The target was a DUF2313 domain-containing protein.

Target sequence: MENKQKPVERETRQLIQTYNVLLKSQIYAYFAKTQRDHFVGRTFKTLEKEKQIYIHQDLEMAAINEEAFKARNVGTLQAFWVLLDIMDQKEVDQHFLASKEEYPVRIVLCGEGEIYDILHVSENEVQVTNNLFTRKMTDDCGHIVIVEKPGYIHEIRIPDVLGFCTVKEGGEIEYYRNADG

Starting minibinder sequence: ASKEMFIKLFNRFKADILKTKDEDPELAEKKIDQAKRLAAKFKEDFPDDEEAKEFLKDFEEFL

A model of the two together, with the target as the first chain:
């Protein structure tokens, strides 16, 4: 029992350090994929007691510290739900939070020799997003684009989009047909 | 993916391999195999890029 607890503690700390803030439910869902989610409750208590993470009780979030919690980004949280869904479908070898220079990308991942990124594009970001992709060299990266509603998907001009989706509170994902490139 | 995105991924693989190489050599070998598959993609995407070729030479020597 305790031998299996320590790896979950280490991996949970690494997840939170990578993404700065996650929902507790996302961390439970992450470990449920390998039937280790029963360690997560004690893991939160241990890491919080050791002051390695900050737990916000009302919103049920885990962050590296209170400042990271205050800086939380809904698009990143939604992108992590999409990452969890991808993990159900394929081997994910690496994943990490995108840097500010990679806007509007939130999460980068690779698996099975391919690179994917997960973007979040609100309706008021469509024009700037299109301009950024017009000016960049086209890359060989699979794009998954989170939108707030499907009504503006047709206005988004990103090459090689694998799919568009919405992410509801609770992590429910609805996928929409790819726009013709 | 951009060259910068590939390089970030390879640096993450390098860190993972260094952390696991002595304590869990079977896991480190898995990570090496995963990185080799990504290296093949990098060569395919940037076949004539001198920076990418030099980076991959150095990375393969690390492995």
């Amino acid at each position: 029992m305790e031998n299996k607890q320590k790896p979950v503690e280490r991996e949970t700390r690494q997840l939170i350090q990578t993404y700065n803030v996650l929902l507790k439910s996302q961390i439970y869902a992450y470990f449920a994929k390998t039937q280790r989610d029963h360690f997560v409750g004690r893991t939160f208590k241990t890491l919080e007691k050791e002051k390695q993470i900050y737990i916000h009780q009302d919103l049920e979030m885990a962050a590296i510290n209170e400042e990271a919690f205050k800086a939380r980004n809904v698009g990143t949280l939604q992108a992590f739900w999409v990452l969890l869904d991808i993990m159900d479908q394929k081997e994910v070898d690496q994943h990490f939070l995108a840097s500010k220079e990679e806007y509007p990308v939130r999460i980068v991942l690779c698996g099975e020799g391919e690179i994917y990124d997960i973007l979040h594009v609100s309706e008021n970001e469509v024009q700037v997003t299109n301009n950024l992709f017009t000016r960049k060299m086209t890359d060989d990266c699979g794009h998954i684009v989170i939108v707030e509603k499907p009504g503006y998907i047709h206005e988004i001009r990103i090459p090689d989009v694998l799919g568009f989706c919405t992410v509801k509170e609770g992590g429910e994902i609805e996928y929409y047909r790819n726009a013709d490139g | 993916a951009s060259k910068e995105m590939f390089i970030k991924l390879f640096n993450r693989f390098k860190a993972d391999i260094l952390k696991t190489k002595d304590e869990d050599p079977e896991l480190a070998e898995k990570k090496i195999d995963q990185a080799k598959r990504l290296a093949a993609k990098f060569k395919e995407d940037f076949p004539d890029d001198e920076e990418a070729k030099e980076f991959l030479k150095d990375f393969e020597e690390f492995l």

All structures and binding outcomes described here were computed, and none was measured.

## Design 1: position 19

The first replacement was K to E at position 19, in helix 1, where the lysine only grazed target Q14. The prediction: a better binder. E19 formed a hydrogen bond to target Q14, and its negative charge probably also suited the nearby target R10. This design became the running best.

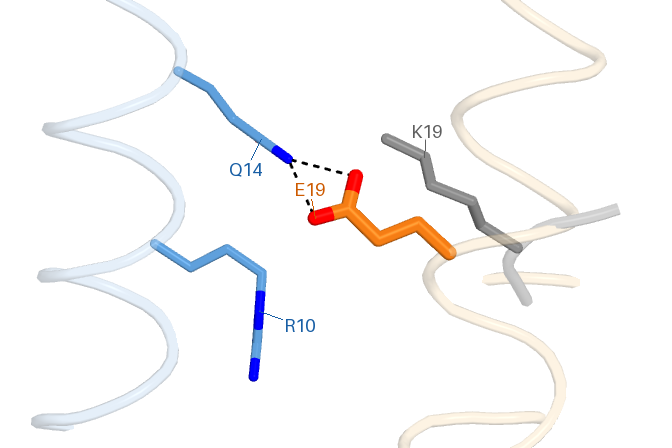
K to E at position 19, with the old side chain in gray, the new one in orange, and target R10 and Q14 in blue. Each close-up shows one of several predicted models, with close polar atoms joined by dashes; a bond that most other predictions lack is treated as absent in the text.

## Design 2: positions 1, 5 and 46

This design combined A to H at position 1, M to A at position 5 and F to K at position 46. Binder A1 had rested on target I115 and shared a backbone hydrogen bond with target D140, M5 had packed against target V108, and the loop residue F46 had no lasting contact. Our model suggested that the combination greatly hindered recognition of the target.

Binder H1 only brushed target D139 and D140, and A5 lost touch with the target. These losses probably outweighed a new salt bridge from K46 to target D140. The replacements were dropped.

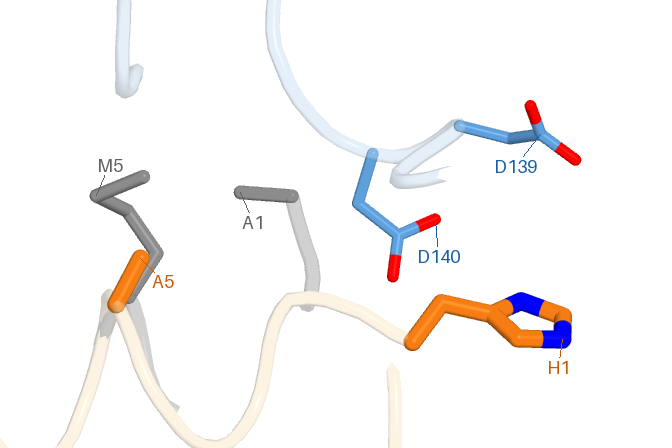
A to H at position 1 and M to A at position 5, with target D139 and D140 and the old binder laid onto the new pose.

## Design 3: positions 6, 9 and 23

Helix 1 received F to L at position 6, L to Y at position 9 and E to Y at position 23. F6 had lain against target I115 and L9 against target F96, C110 and I115, while E23 had paired with target R10. Taken together, the replacements appeared to disfavor predicted binding strongly, and none was kept.

The binder shifted. L6 scarcely reached target I115, Y9 traded target C110 for V108, and Y23 lay against target R10, E11 and Q14. Tyrosine may have been too bulky for position 9, but its effect was not isolated.

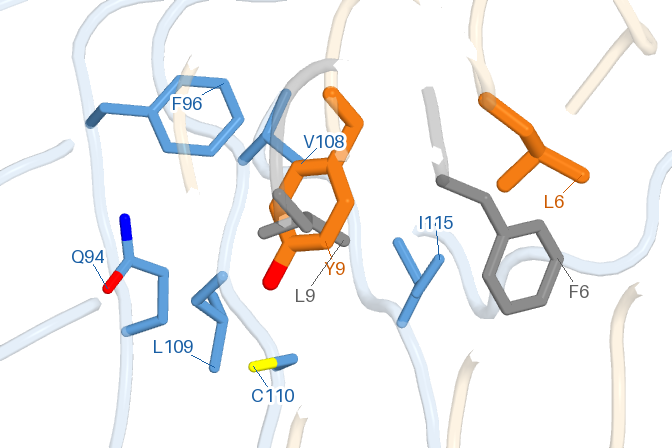
L to Y at position 9 and F to L at position 6, with target residues including F96, V108, C110 and I115.

## Design 4: positions 10, 12 and 38

The replacements were F to L at position 10, R to M at position 12 and, in helix 2, L to Y at position 38. F10 had no stable target contact, R12 had touched target F96 and hydrogen-bonded to the target H95 backbone, and L38 had leaned on target C110 and I115. Applied to this binder, the set yielded a tighter predicted binder and was carried forward.

L10 also made no lasting contact, while M12 packed against target Q94 and F96. Y38 kept the leucine's partners and added hydrogen bonds to target D93 and the backbone of target G111 and G113. This comparison alone could not say which replacement helped.

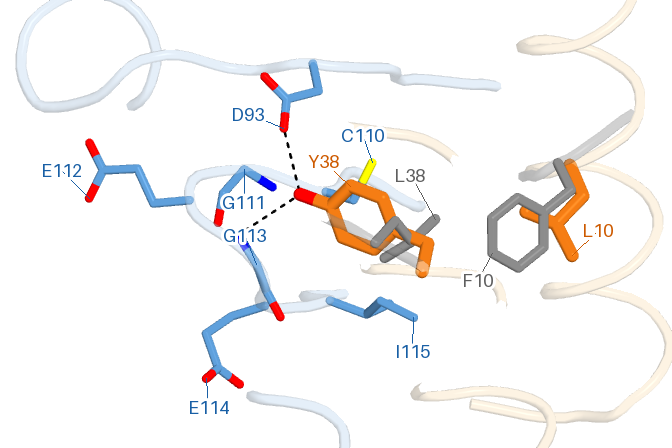
L to Y at position 38 and F to L at position 10, with target D93 and C110 through I115.

## Design 5: position 13

Next came F to H at position 13, in helix 1, where the phenyl ring had lain against target D93, Q94 and C110. Carrying this replacement, the binder was predicted to bind far worse than the running best. H13 retained only target Q94, suggesting that a smaller, more polar ring could not fill the site. F13 stayed.

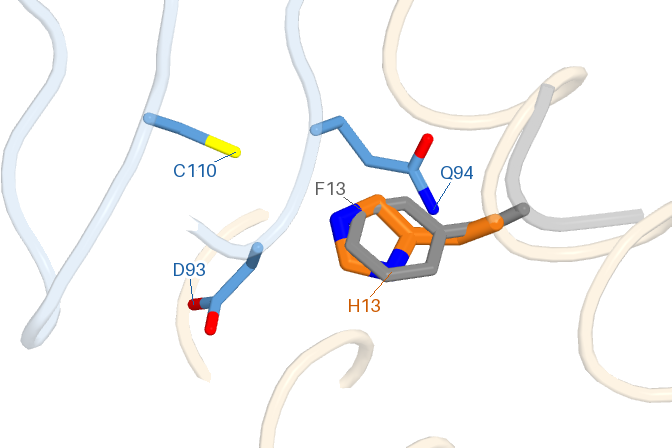
F to H at position 13, with target D93, Q94 and C110.

## Design 6: position 45

D to E at position 45 lengthened a helix 2 side chain that sat near the like-charged target D140. The computed result: essentially no change in binding. E45 remained close to that aspartate, so any repulsion presumably persisted. D45 was retained.

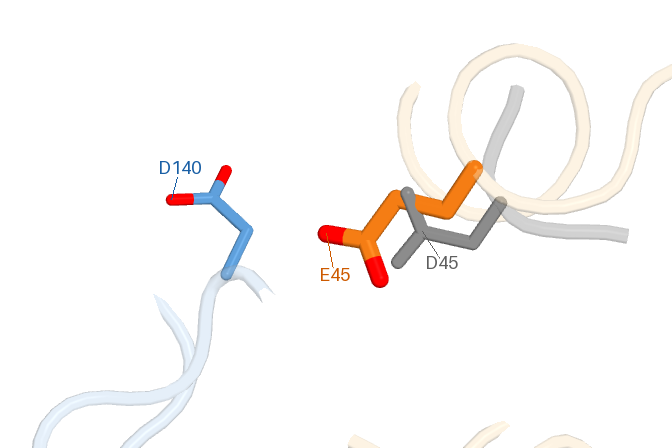
D to E at position 45, with target D140.

## Design 7: positions 2, 12 and 16

This design joined S to R at position 2, M to K at position 12 and D to H at position 16. S2 had hydrogen-bonded to target E102 and D16 to target Q94, while M12 had covered target Q94 and F96. Our model suggested that the set did not appreciably affect recognition of the target.

R2 formed salt bridges with target E102 and D117, H16 preserved the bond to target Q94, and K12 touched only target F96. Gains and losses may have canceled, and the running best stood.

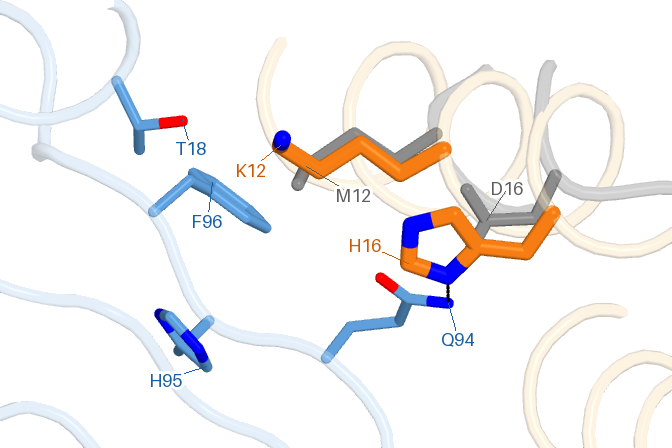
M to K at position 12 and D to H at position 16, with target T18, Q94, H95 and F96.

## Design 8: position 13

F to I at position 13 put a branched aliphatic group where the ring had met target D93, Q94 and C110. Taken on its own, the replacement appeared to disfavor modelled binding heavily, and it was discarded. I13 made only glancing contact with target Q94. Considered alongside histidine, this implied that the site needed the size and shape of phenylalanine as well as its hydrophobicity.

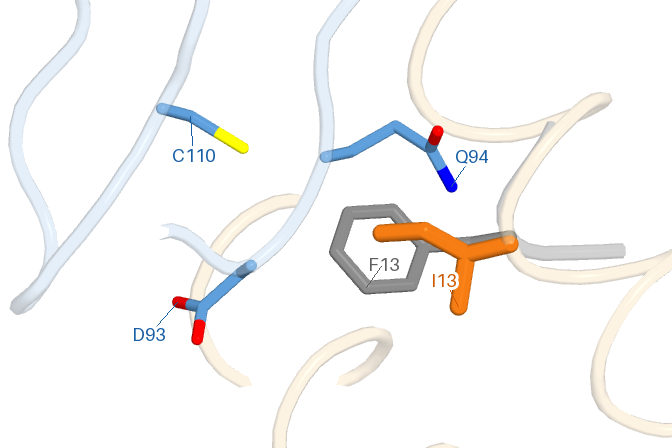
F to I at position 13, with target D93, Q94 and C110.

## Design 9: position 38

Y to L at position 38 restored the starting residue. The tyrosine had packed against target D93, C110, G113 and I115, with hydrogen bonds to target D93, G111 and G113. Applied to this binder, the replacement yielded a design predicted to be about equivalent to the running best, which kept Y38.

L38 touched only target I115, while binder R37 settled against target E112. The tyrosine's hydrogen bonds thus seemed dispensable, and the gain in design 4 may have owed more to position 10 or 12.

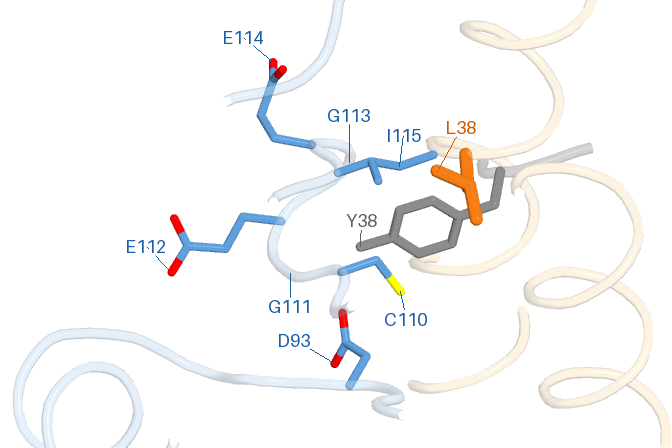
Y to L at position 38, with target D93 and C110 through I115.

## Design 10: position 37

R to Y at position 37 altered a helix 2 residue that had hydrogen-bonded to the backbone of target E112. Carrying it, the binder was expected to bind worse than the running best. Y37 rested on target G113 without that bond, perhaps because a rigid ring could not reach the loop backbone as a flexible side chain could. R37 stayed.

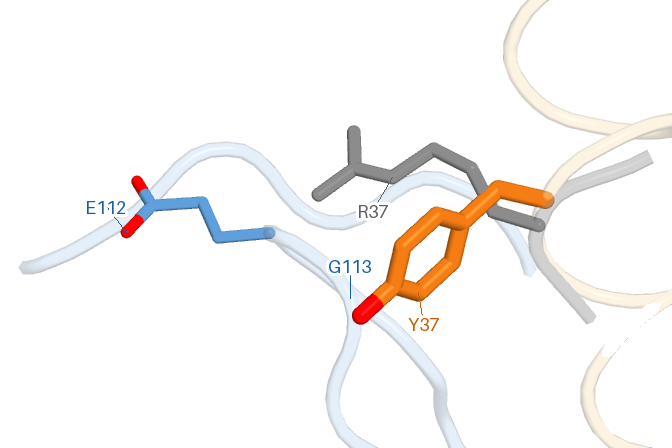
R to Y at position 37, with target E112 and G113.

## Design 11: positions 1, 5 and 38

The replacements were A to I at position 1, M to K at position 5 and Y to N at position 38. A1 had touched target I115, M5 had met target E102, V105 and V108, and Y38 had spanned target D93, C110, G113 and I115. The prediction: a far worse binder, which was set aside.

No reliable pose emerged, so contacts could not explain the result. Putting polar groups at two packing positions was a plausible cause.

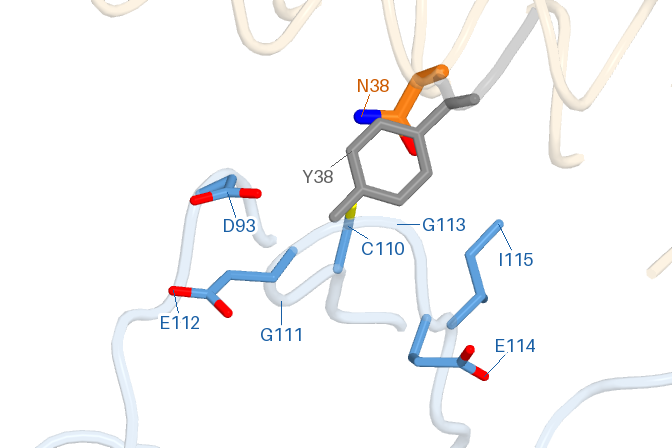
Y to N at position 38, with target D93 and C110 through I115.

## Design 12: position 5

M to I at position 5 changed the helix 1 residue lying against target E102, V105 and V108. Our model suggested that the replacement enhanced recognition of the target, and the design became the running best. I5 kept target E102 and V108 and exchanged target V105 for F96. Its compact, less flexible side chain may have fitted this largely hydrophobic patch more snugly.

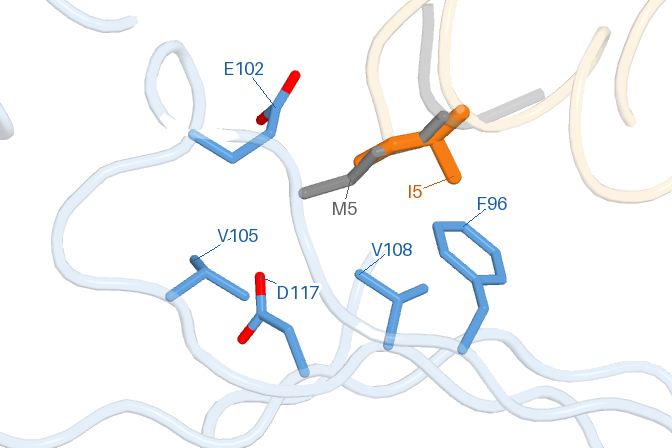
M to I at position 5, with target F96, E102, V105, V108 and D117.

## Design 13: position 38

Y to R at position 38 introduced a charge where the tyrosine had contacted target D93, C110, I115 and the G111 to G113 backbone. Taken on its own, it appeared to disfavor predicted binding severely, and Y38 stayed. The binder could not be placed with confidence. Burying a long, charged group beside target C110 and I115 may have cost more than pairing with target D93 could repay.

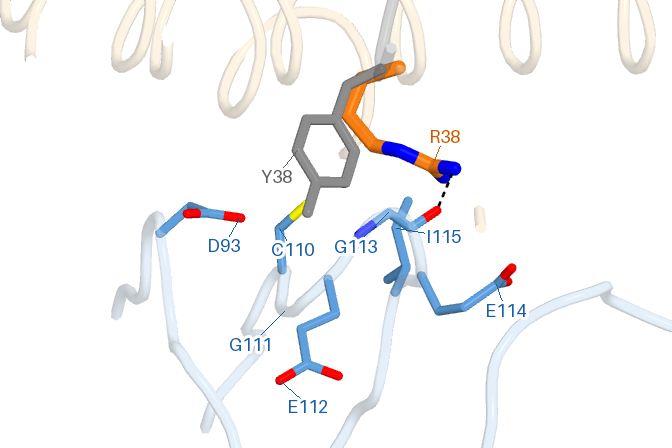
Y to R at position 38, with target D93 and C110 through I115.

## Design 14: position 38

Y to L at position 38 was repeated, now alongside binder I5, replacing the ring whose hydroxyl had bonded to target D93 and the G111 to G113 backbone. Applied to this binder, it yielded predicted binding comparable to the running best, which was unchanged.

L38 again met only target I115, and binder R37 packed against target E112 and G113, possibly compensating. The site seemed to accept either uncharged, largely hydrophobic residue.

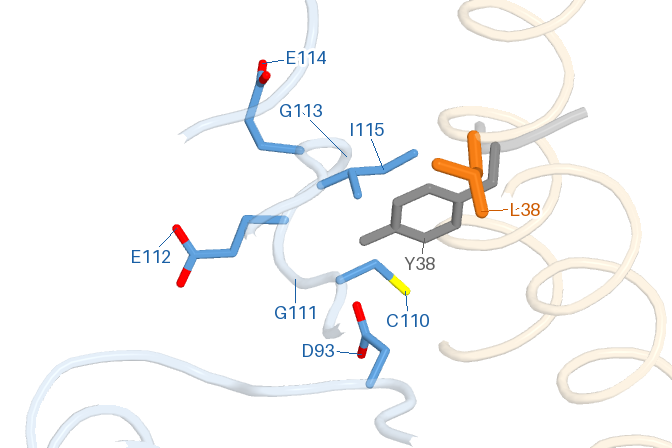
Y to L at position 38, with target D93 and C110 through I115.

## Design 15: position 33

D to E at position 33 affected a helix 2 residue with no persistent target contact. Carrying it, the binder was predicted to bind like the running best. E33 made no lasting contact either and kept the same charge, which probably explained the result. D33 remained.

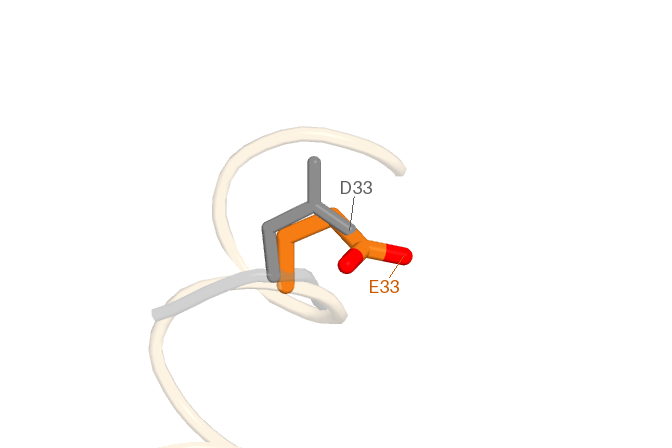
D to E at position 33, with no target residue near enough to be drawn.

## Design 16: position 37

R to Q at position 37 removed the charge from the side chain bonded to the target E112 backbone. The modelled outcome: no real change in binding, so R37 was kept. Q37 packed against target G113 and hydrogen-bonded to its backbone. Comparison with tyrosine suggested that a bond to this loop mattered more than positive charge.

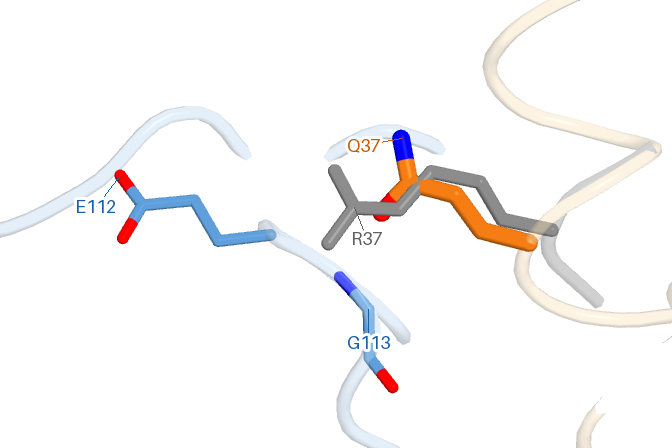
R to Q at position 37, with target E112 and G113.

## The overall best and the target's preferences

Design 12 was the best overall and was predicted to bind far better than the start. It carried M to I at position 5, F to L at position 10, R to M at position 12, K to E at position 19 and L to Y at position 38.

Final sequence: ASKEIFIKLLNMFKADILETKDEDPELAEKKIDQAKRYAAKFKEDFPDDEEAKEFLKDFEEFL

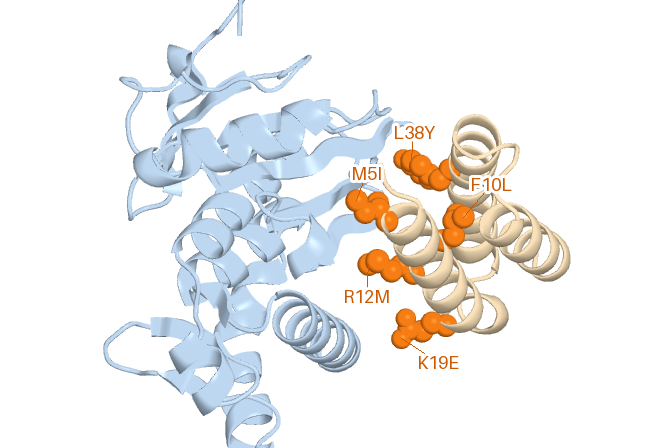
The final complex, with the target in pale blue, the binder in pale orange and the side chains that differ from the start as orange spheres.

The predictions favored a hydrophobic face on binder helix 1, laid across target Q94, F96, V108, C110 and I115. Single replacements supported phenylalanine at position 13 and isoleucine at position 5, while the evidence for binder A1, F6, L9 and M12 came only from combined changes. Further along, they favored glutamate over lysine at position 19, near target R10 and Q14.

On helix 2, the predictions favored tyrosine or leucine at position 38 and a flexible hydrogen-bond donor, arginine or glutamine, at position 37. Binder K30 and K41 supplied salt bridges to acidic target residues but were never varied. The choices to avoid were histidine or isoleucine at position 13, tyrosine at position 37, arginine at position 38 and, less certainly, a bulkier residue at position 9 or a small or charged one at position 5.